# Fitting an antibody to a bacterial ABM domain

We start with an antibody Fv resting against the helices of a bacterial ABM domain-containing protein, with two of its heavy-chain loops reaching a neighbouring loop and strand.

The target: MTVSVLLEGTLKDGERDGFTALLTEKFKLTKTFDGFQTIDLTYNVEDPNNWVITELWDSKEDYEKYLKFRQEDGTLDDVASVCASGPSVRIFDIVDTSS

The starting antibody: VH: QVQLTESGPGLVAPSQSLSITCTVSGFSLTSLSVHWVRQPPGKGLEWLVVIGWGGLTNYNSALKSRLSISKDNSKSQVFLKMNSLQTDDTAMYYCARLSFLDYWGQGTTLTVSS VL: DIELTQSPATLSVTPGDSVSLSCRASQSVDSRLHWYQQKSHESPRLLIKYASVLESGIPSRFSGSGSGTDFTLSINSVETEDFGMYFCQQNLNYPTTFGGGTKLEIK

Co-folded model of the target and the binder:
Amino acid sequence: MTVSVLLEGTLKDGERDGFTALLTEKFKLTKTFDGFQTIDLTYNVEDPNNWVITELWDSKEDYEKYLKFRQEDGTLDDVASVCASGPSVRIFDIVDTSS
Amino acid sequence: QVQLTESGPGLVAPSQSLSITCTVSGFSLTSLSVHWVRQPPGKGLEWLVVIGWGGLTNYNSALKSRLSISKDNSKSQVFLKMNSLQTDDTAMYYCARLSFLDYWGQGTTLTVSS
Amino acid sequence: DIELTQSPATLSVTPGDSVSLSCRASQSVDSRLHWYQQKSHESPRLLIKYASVLESGIPSRFSGSGSGTDFTLSINSVETEDFGMYFCQQNLNYPTTFGGGTKLEIK
């Protein structure tokens, strides 16, 4: 079942350009993973250091395989090191509200 | 302020099991990884295991059959278990955070002896 | 596993000397190479992350350089508080590994 993923945090001052560049590069490989659907890096319009990555994956299991890969390559710790708060991840079931 | 503190049994007999707890403060286990590293007396450092902020683990393959790691996010505690202890497991055991290990605990000594 | 070889094993110096410590990796670790100081009876302390980024609170006499397989930790004008062990660590691949260390001691 497709899941929605919210990964969020707030950067330390001065880290935004480097963070955007890091994720721009990392997302190239992300898009090739089994079960990947979409990924967007967003910044809060009222707090430019506050970020959310919104994602869609075919299943929780597919997302967790991907997350393990990013732990192994050091990306998760690189992300955490530039945050003043977070990161945190939440995984949601999608309810069909179309119609 | 960031702090990590190890606690363990100190002295254990060969073939027994070890349980060591790392208690953290100043950061959340839901946001940062914690690693275990050991140092035999007078020797270098050996990485043992990590538990990531999402709960995913990686083990040093040389020790994987004897190690397990878990955590309790609400208690800010990380637990290391090591089975089938031998005298060469005698070392200082440290917990540290992030993969570039920016903060370390003071360590807890494990002596494996009859 | 990526092997890290540190040299020299021991450096004997007088306070005020400038020194360089070497760490060589068995294969490229890009810039994922970190340096630690460990004084007697203390835990390791992070000095330099990502080969060249000075950790907050570390004196500016410490610096790091290199990428790929060859890395250097430099201490400009060694102070008495700098004597102890120095380790390098790579975190490009698991298992993350450490060098054998360099002892910096008073001449």

Nothing here is measured in a lab: the structures are predicted, and each effect is judged from a computed assessment of the interface. H: and L: mark the antibody's heavy and light chains, unprefixed residues belong to the target, and numbering is sequential along each chain.

At the outset, CDR-H2 lies along Leu67, Lys68, Gln71 and Glu72 and sets a tryptophan on a hydrophobic patch. CDR-H1 and CDR-H3 both hydrogen-bond to Asp77. Next door, Asp78 forms a salt bridge with L:Arg32 and a hydrogen bond with L:Tyr50. This design is our current lead until another beats it.

## Round 1: H:S31L and H:T57Q

H:Ser31 touches Gly86 and hydrogen-bonds to the Pro87 backbone, while the backbone of H:Thr57 bonds to Lys68. Replacing them with leucine and glutamine is predicted to be harmless, but no better, so we keep neither. In a different pose, H:Leu31 meets Leu67, Leu76 and Pro87 through Val89, and H:Gln57 finds no stable partner. New packing may offset the lost hydrogen bonds.

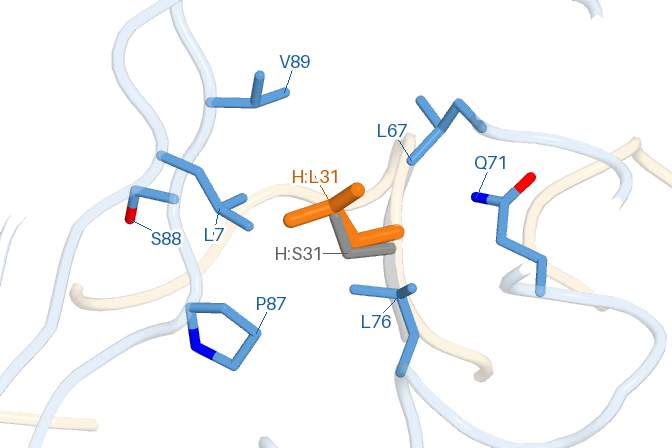
H:S31L near Leu67, Leu76, Pro87 and Val89, with the old binder overlaid on the new pose, the old side chain gray, the new one orange and target residues blue. The close-ups each come from a single predicted structure, whose polar contacts are dashed; the text follows the consensus of the predictions, so the two can differ.

## Round 2: H:S99G

H:Ser99 rests against Asp77 and bonds to it through both backbone and side chain. With glycine, the predicted effect is neutral, and the lead stands. The backbone bond survives, suggesting that the hydroxyl is dispensable.

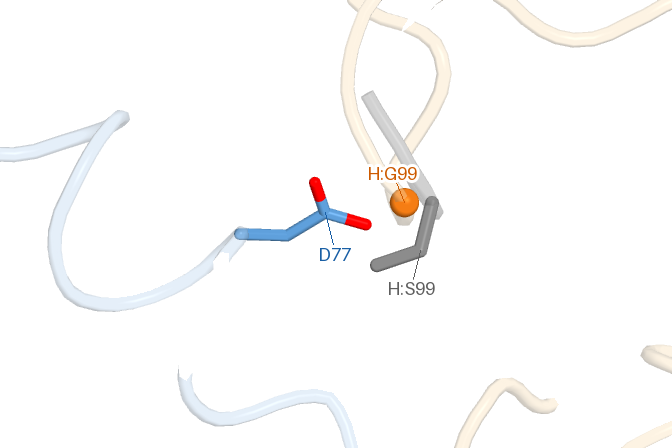
H:S99G beside Asp77.

## Round 3: H:S31D and H:L56V

We return to H:Ser31, the partner of Gly86 and Pro87, and also change H:Leu56, which packs against Leu67 and Lys68 and makes a backbone bond to Gln71. The pair is expected to hurt badly. No reliable pose emerges, so we cannot tell whether the added charge, the shorter side chain or both are responsible.

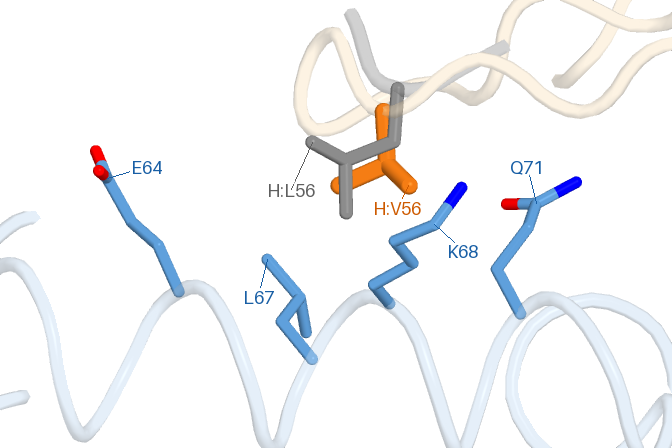
H:L56V with Glu64, Leu67, Lys68 and Gln71.

## Round 4: H:S33H and H:G52H

H:Ser33 hydrogen-bonds to Asp77, and H:Gly52 just grazes Gln71. Making both histidine has a strongly negative predicted effect. Again the pose is uncertain; two rings may simply not fit where such small residues sat.

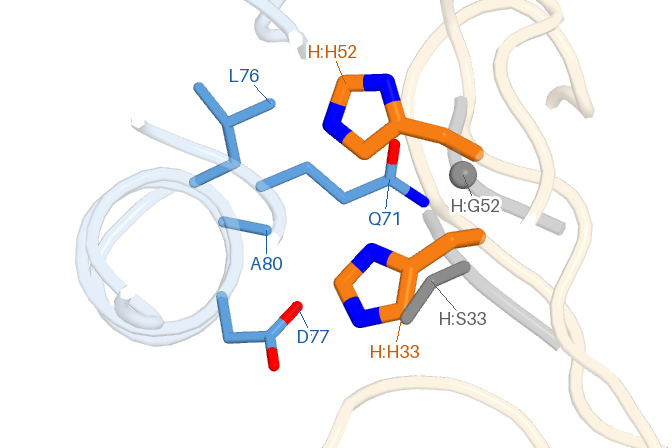
H:S33H and H:G52H near Gln71, Leu76, Asp77 and Ala80.

## Round 5: H:W53L

H:Trp53 covers the hydrophobic patch of Leu7, Leu76, Pro87 and Val89. Leucine here is predicted to be very helpful, and this becomes the current lead. H:Leu53 gives up Leu7, keeps the other three and adds Ser88, while L:Tyr94 now reaches Gln71. A smaller hydrophobic group plausibly lets the surrounding loops settle more comfortably.

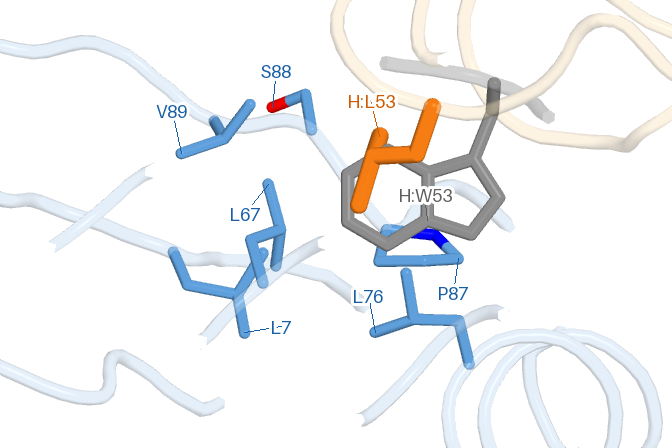
H:W53L among Leu7, Leu76, Pro87, Ser88 and Val89.

## Round 6: H:F100Y

H:Phe100 leans on Ser81, and tyrosine adds only a hydroxyl. The predicted effect is sharply negative. The ring still meets Ser81, but H:Asn58, over in CDR-H2, loses its bonds to Gln71 and Glu72. Perhaps accommodating the hydroxyl disturbs the wider fit, though the local contacts do not show how.

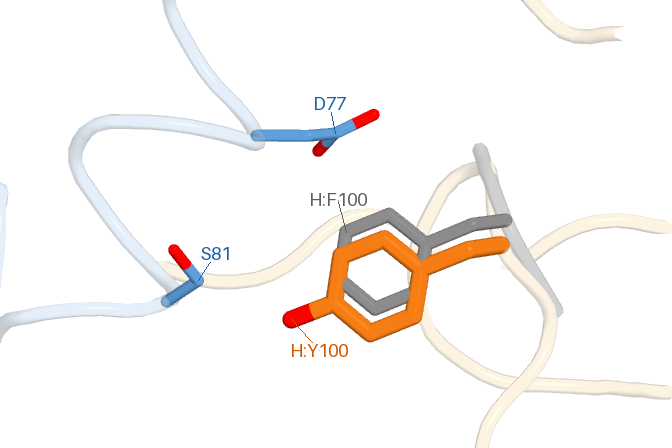
H:F100Y beside Asp77 and Ser81.

## Round 7: H:S33P and H:S99G

Both serines hydrogen-bond to Asp77. Changing them together is expected to help, and we carry both substitutions forward. The pose shifts: H:Pro33 packs against Gln71 and Leu76, H:Gly99 retains the backbone bond to Asp77, and H:Ser31 moves its bond from Pro87 to Val89. Glycine alone was neutral in an earlier background, which hints at a role for the proline's nonpolar ring, but proline is not tested alone.

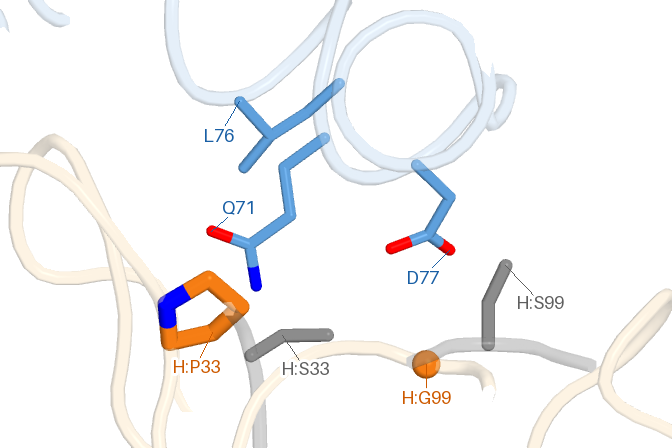
H:S33P and H:S99G with Gln71, Leu76 and Asp77.

## Round 8: H:N58T

In the current lead, H:Asn58 only brushes Glu72. Threonine is predicted to be harmful, so we set it aside. It gets no better hold on Glu72, and although H:Leu56 gains Lys68, both it and H:Pro33 lose their packing with Gln71. H:Gly54 also loses its bond to Lys68. These indirect losses may explain the cost.

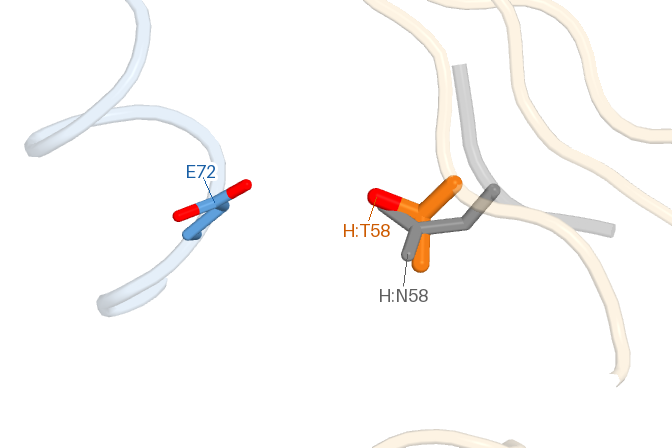
H:N58T beside Glu72.

## Round 9: H:G54Q

H:Gly54 bonds to Lys68 through its backbone. Giving it a glutamine side chain is expected to hurt, and the lead is unchanged. H:Gln54 reaches Glu64 and Ile91 but makes no hydrogen bond, and H:Pro33 and H:Leu56 again lose packing with Gln71. The new contacts apparently do not repay those losses.

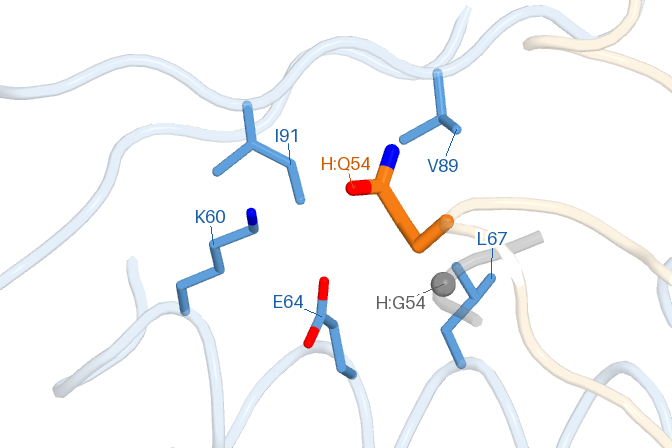
H:G54Q near Glu64, Leu67, Val89 and Ile91, with the old binder overlaid on the new pose.

## Round 10: H:L32F

H:Leu32 sits against Pro87. For phenylalanine, the predicted effect is negative. The ring lands on Ala80 as the pose shifts, H:Ser31 slips back from Val89 to Pro87, and H:Pro33 leaves Gln71. The extra bulk seems to displace CDR-H1.

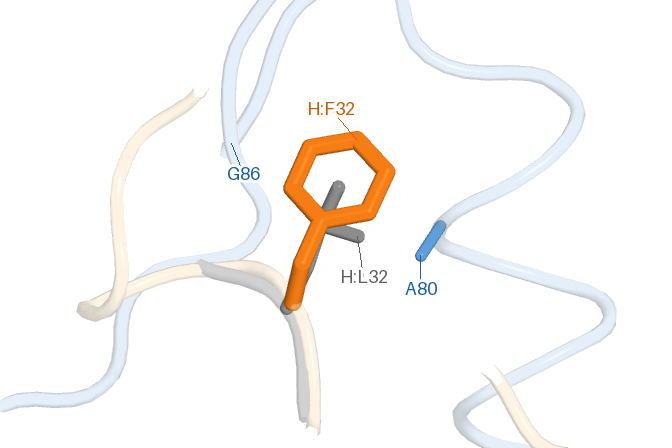
H:L32F near Ala80 and Gly86, with the old binder overlaid on the new pose.

## Round 11: H:F100L and L:Y94F

H:Phe100 now spans Asp77, Ala80 and Ser81, while L:Tyr94 makes only glancing contact with Gln71. This pair is predicted to be very harmful. H:Leu100 keeps just Asp77, L:Phe94 packs against Glu72, and H:Gly54 loses its Lys68 bond. Reduced coverage at H:100 is a plausible cause, but we cannot separate the two substitutions.

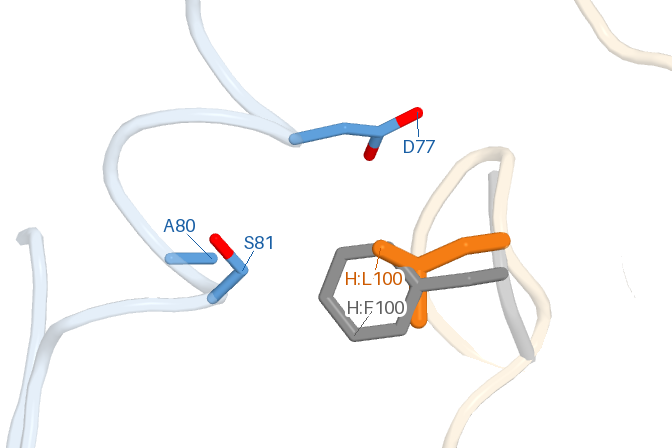
H:F100L with Asp77, Ala80 and Ser81.

## Round 12: H:S31T

H:Ser31 lies against Ser88 and bonds to the Val89 backbone. Adding a methyl group is expected to hurt. H:Thr31 touches Pro87 without that bond, H:Leu32 loses Pro87, and H:Pro33 loses both Gln71 and Leu76. CDR-H2 gains some contacts, but the branched side chain may unseat CDR-H1 in this pose.

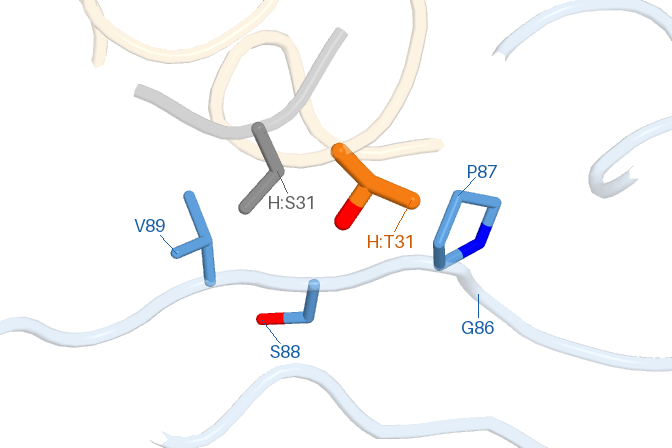
H:S31T beside Gly86, Pro87, Ser88 and Val89.

## Round 13: H:G54Q and H:N58T

We now combine two substitutions seen separately, replacing H:Gly54, with its backbone bond to Lys68, and H:Asn58, at the fringe of Glu72. The predicted effect is positive, and both enter the current lead.

In a shifted pose, H:Gln54 hydrogen-bonds to Glu64 and packs against Leu67 and Val89, while H:Thr58 touches and bonds to Glu72. Between them, H:Leu56 gains Leu67 and Lys68, and in CDR-H1, H:Ser31 returns to Pro87. Each substitution alone was unfavorable on the same lead, so the benefit belongs to the pair. They probably support a placement of CDR-H2 that neither holds alone.

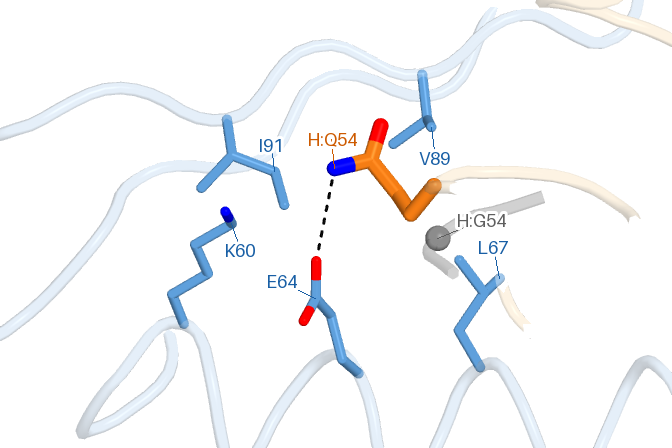
H:G54Q near Glu64, Leu67 and Val89, with the old binder overlaid on the new pose.

## Round 14: H:T58I

H:Thr58 packs against Glu72 and hydrogen-bonds to it. Isoleucine keeps the branching but drops the hydroxyl, and is predicted to be strongly harmful. It scarcely reaches Glu72, and H:Gln54 loses Leu67 and its bond to Glu64. This supports the idea that the two polar contacts depend on each other.

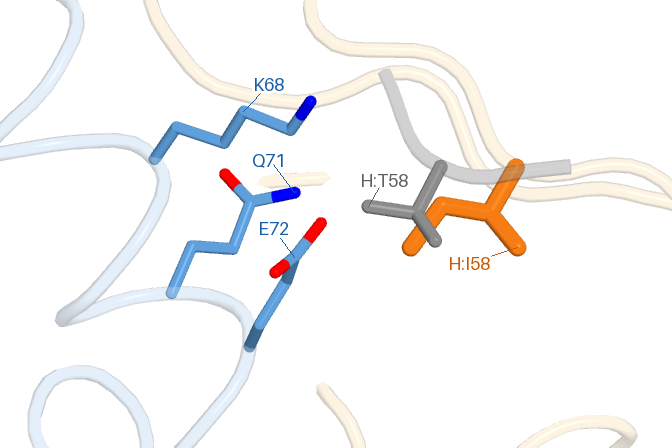
H:T58I with Lys68, Gln71 and Glu72.

## Round 15: H:Q54F and H:L56G

H:Gln54 engages Glu64, Leu67 and Val89; H:Leu56 covers Leu67 and Lys68 and makes its backbone bond to Gln71. Swapping in phenylalanine and glycine is expected to hurt a great deal. H:Phe54 packs against Tyr63, Glu64, Leu67 and Ile91 but cannot supply the side-chain hydrogen bond, and H:Gly56 keeps only a faint contact with Lys68. Either loss could matter.

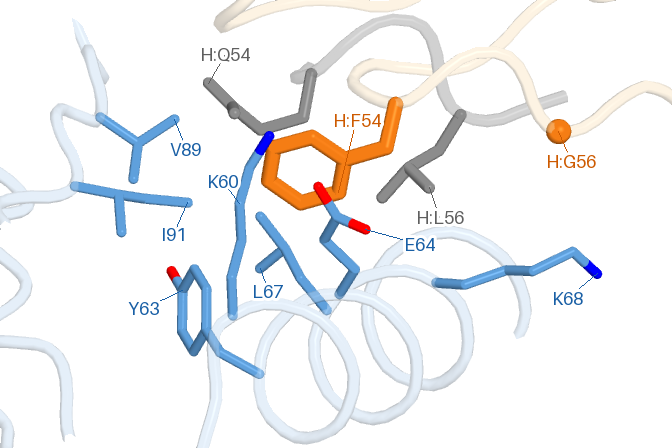
H:Q54F and H:L56G near Tyr63, Glu64, Leu67, Lys68 and Ile91.

## What this target wants from a binder

The best design comes from round 13 and carries H:S33P, H:W53L, H:G54Q, H:N58T and H:S99G. Its interface is confidently modelled and predicted to be far better than the starting one.

Its sequence: VH: QVQLTESGPGLVAPSQSLSITCTVSGFSLTSLPVHWVRQPPGKGLEWLVVIGLQGLTTYNSALKSRLSISKDNSKSQVFLKMNSLQTDDTAMYYCARLGFLDYWGQGTTLTVSS VL: DIELTQSPATLSVTPGDSVSLSCRASQSVDSRLHWYQQKSHESPRLLIKYASVLESGIPSRFSGSGSGTDFTLSINSVETEDFGMYFCQQNLNYPTTFGGGTKLEIK

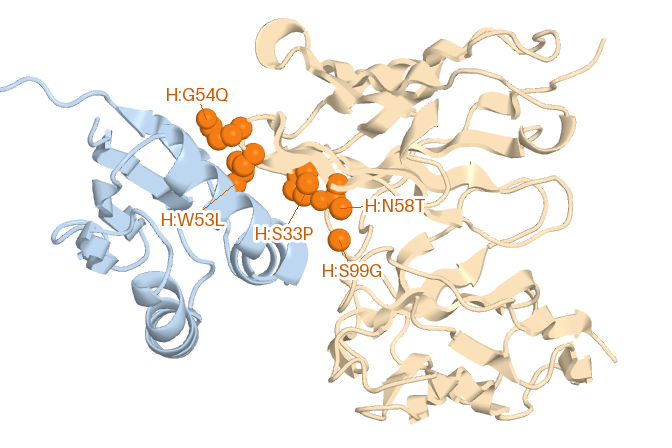
The whole final complex, with the target pale blue, the binder pale orange and the side chains that differ from the start as orange spheres.

The predictions favor a CDR-H2 with a hydrophobic middle and polar flanks. H:Leu53, preferred to tryptophan, meets Leu67 and Leu76, and H:Leu56 covers Leu67 and Lys68. H:Gln54 and H:Thr58, introduced together, supply hydrogen bonds to Glu64 and Glu72. The backbones of H:Leu56 and H:Thr57 add bonds to Gln71 and Lys68.

Elsewhere, they favor a small serine at H:31 beside the Pro87 backbone, and proline at H:33 paired with glycine at H:99, whose backbone suffices for Asp77. Phenylalanine at H:100 covers Asp77 and Ser81. L:Arg32 and L:Tyr50 hold Asp78 in both the starting and final designs, though neither is varied.

They disfavor tyrosine at H:100, isoleucine at H:58, phenylalanine at H:32 and threonine at H:31. Shrinking H:Leu56 or H:Phe100, or placing histidines at H:33 and H:52, also looks risky, although that evidence comes only from paired substitutions.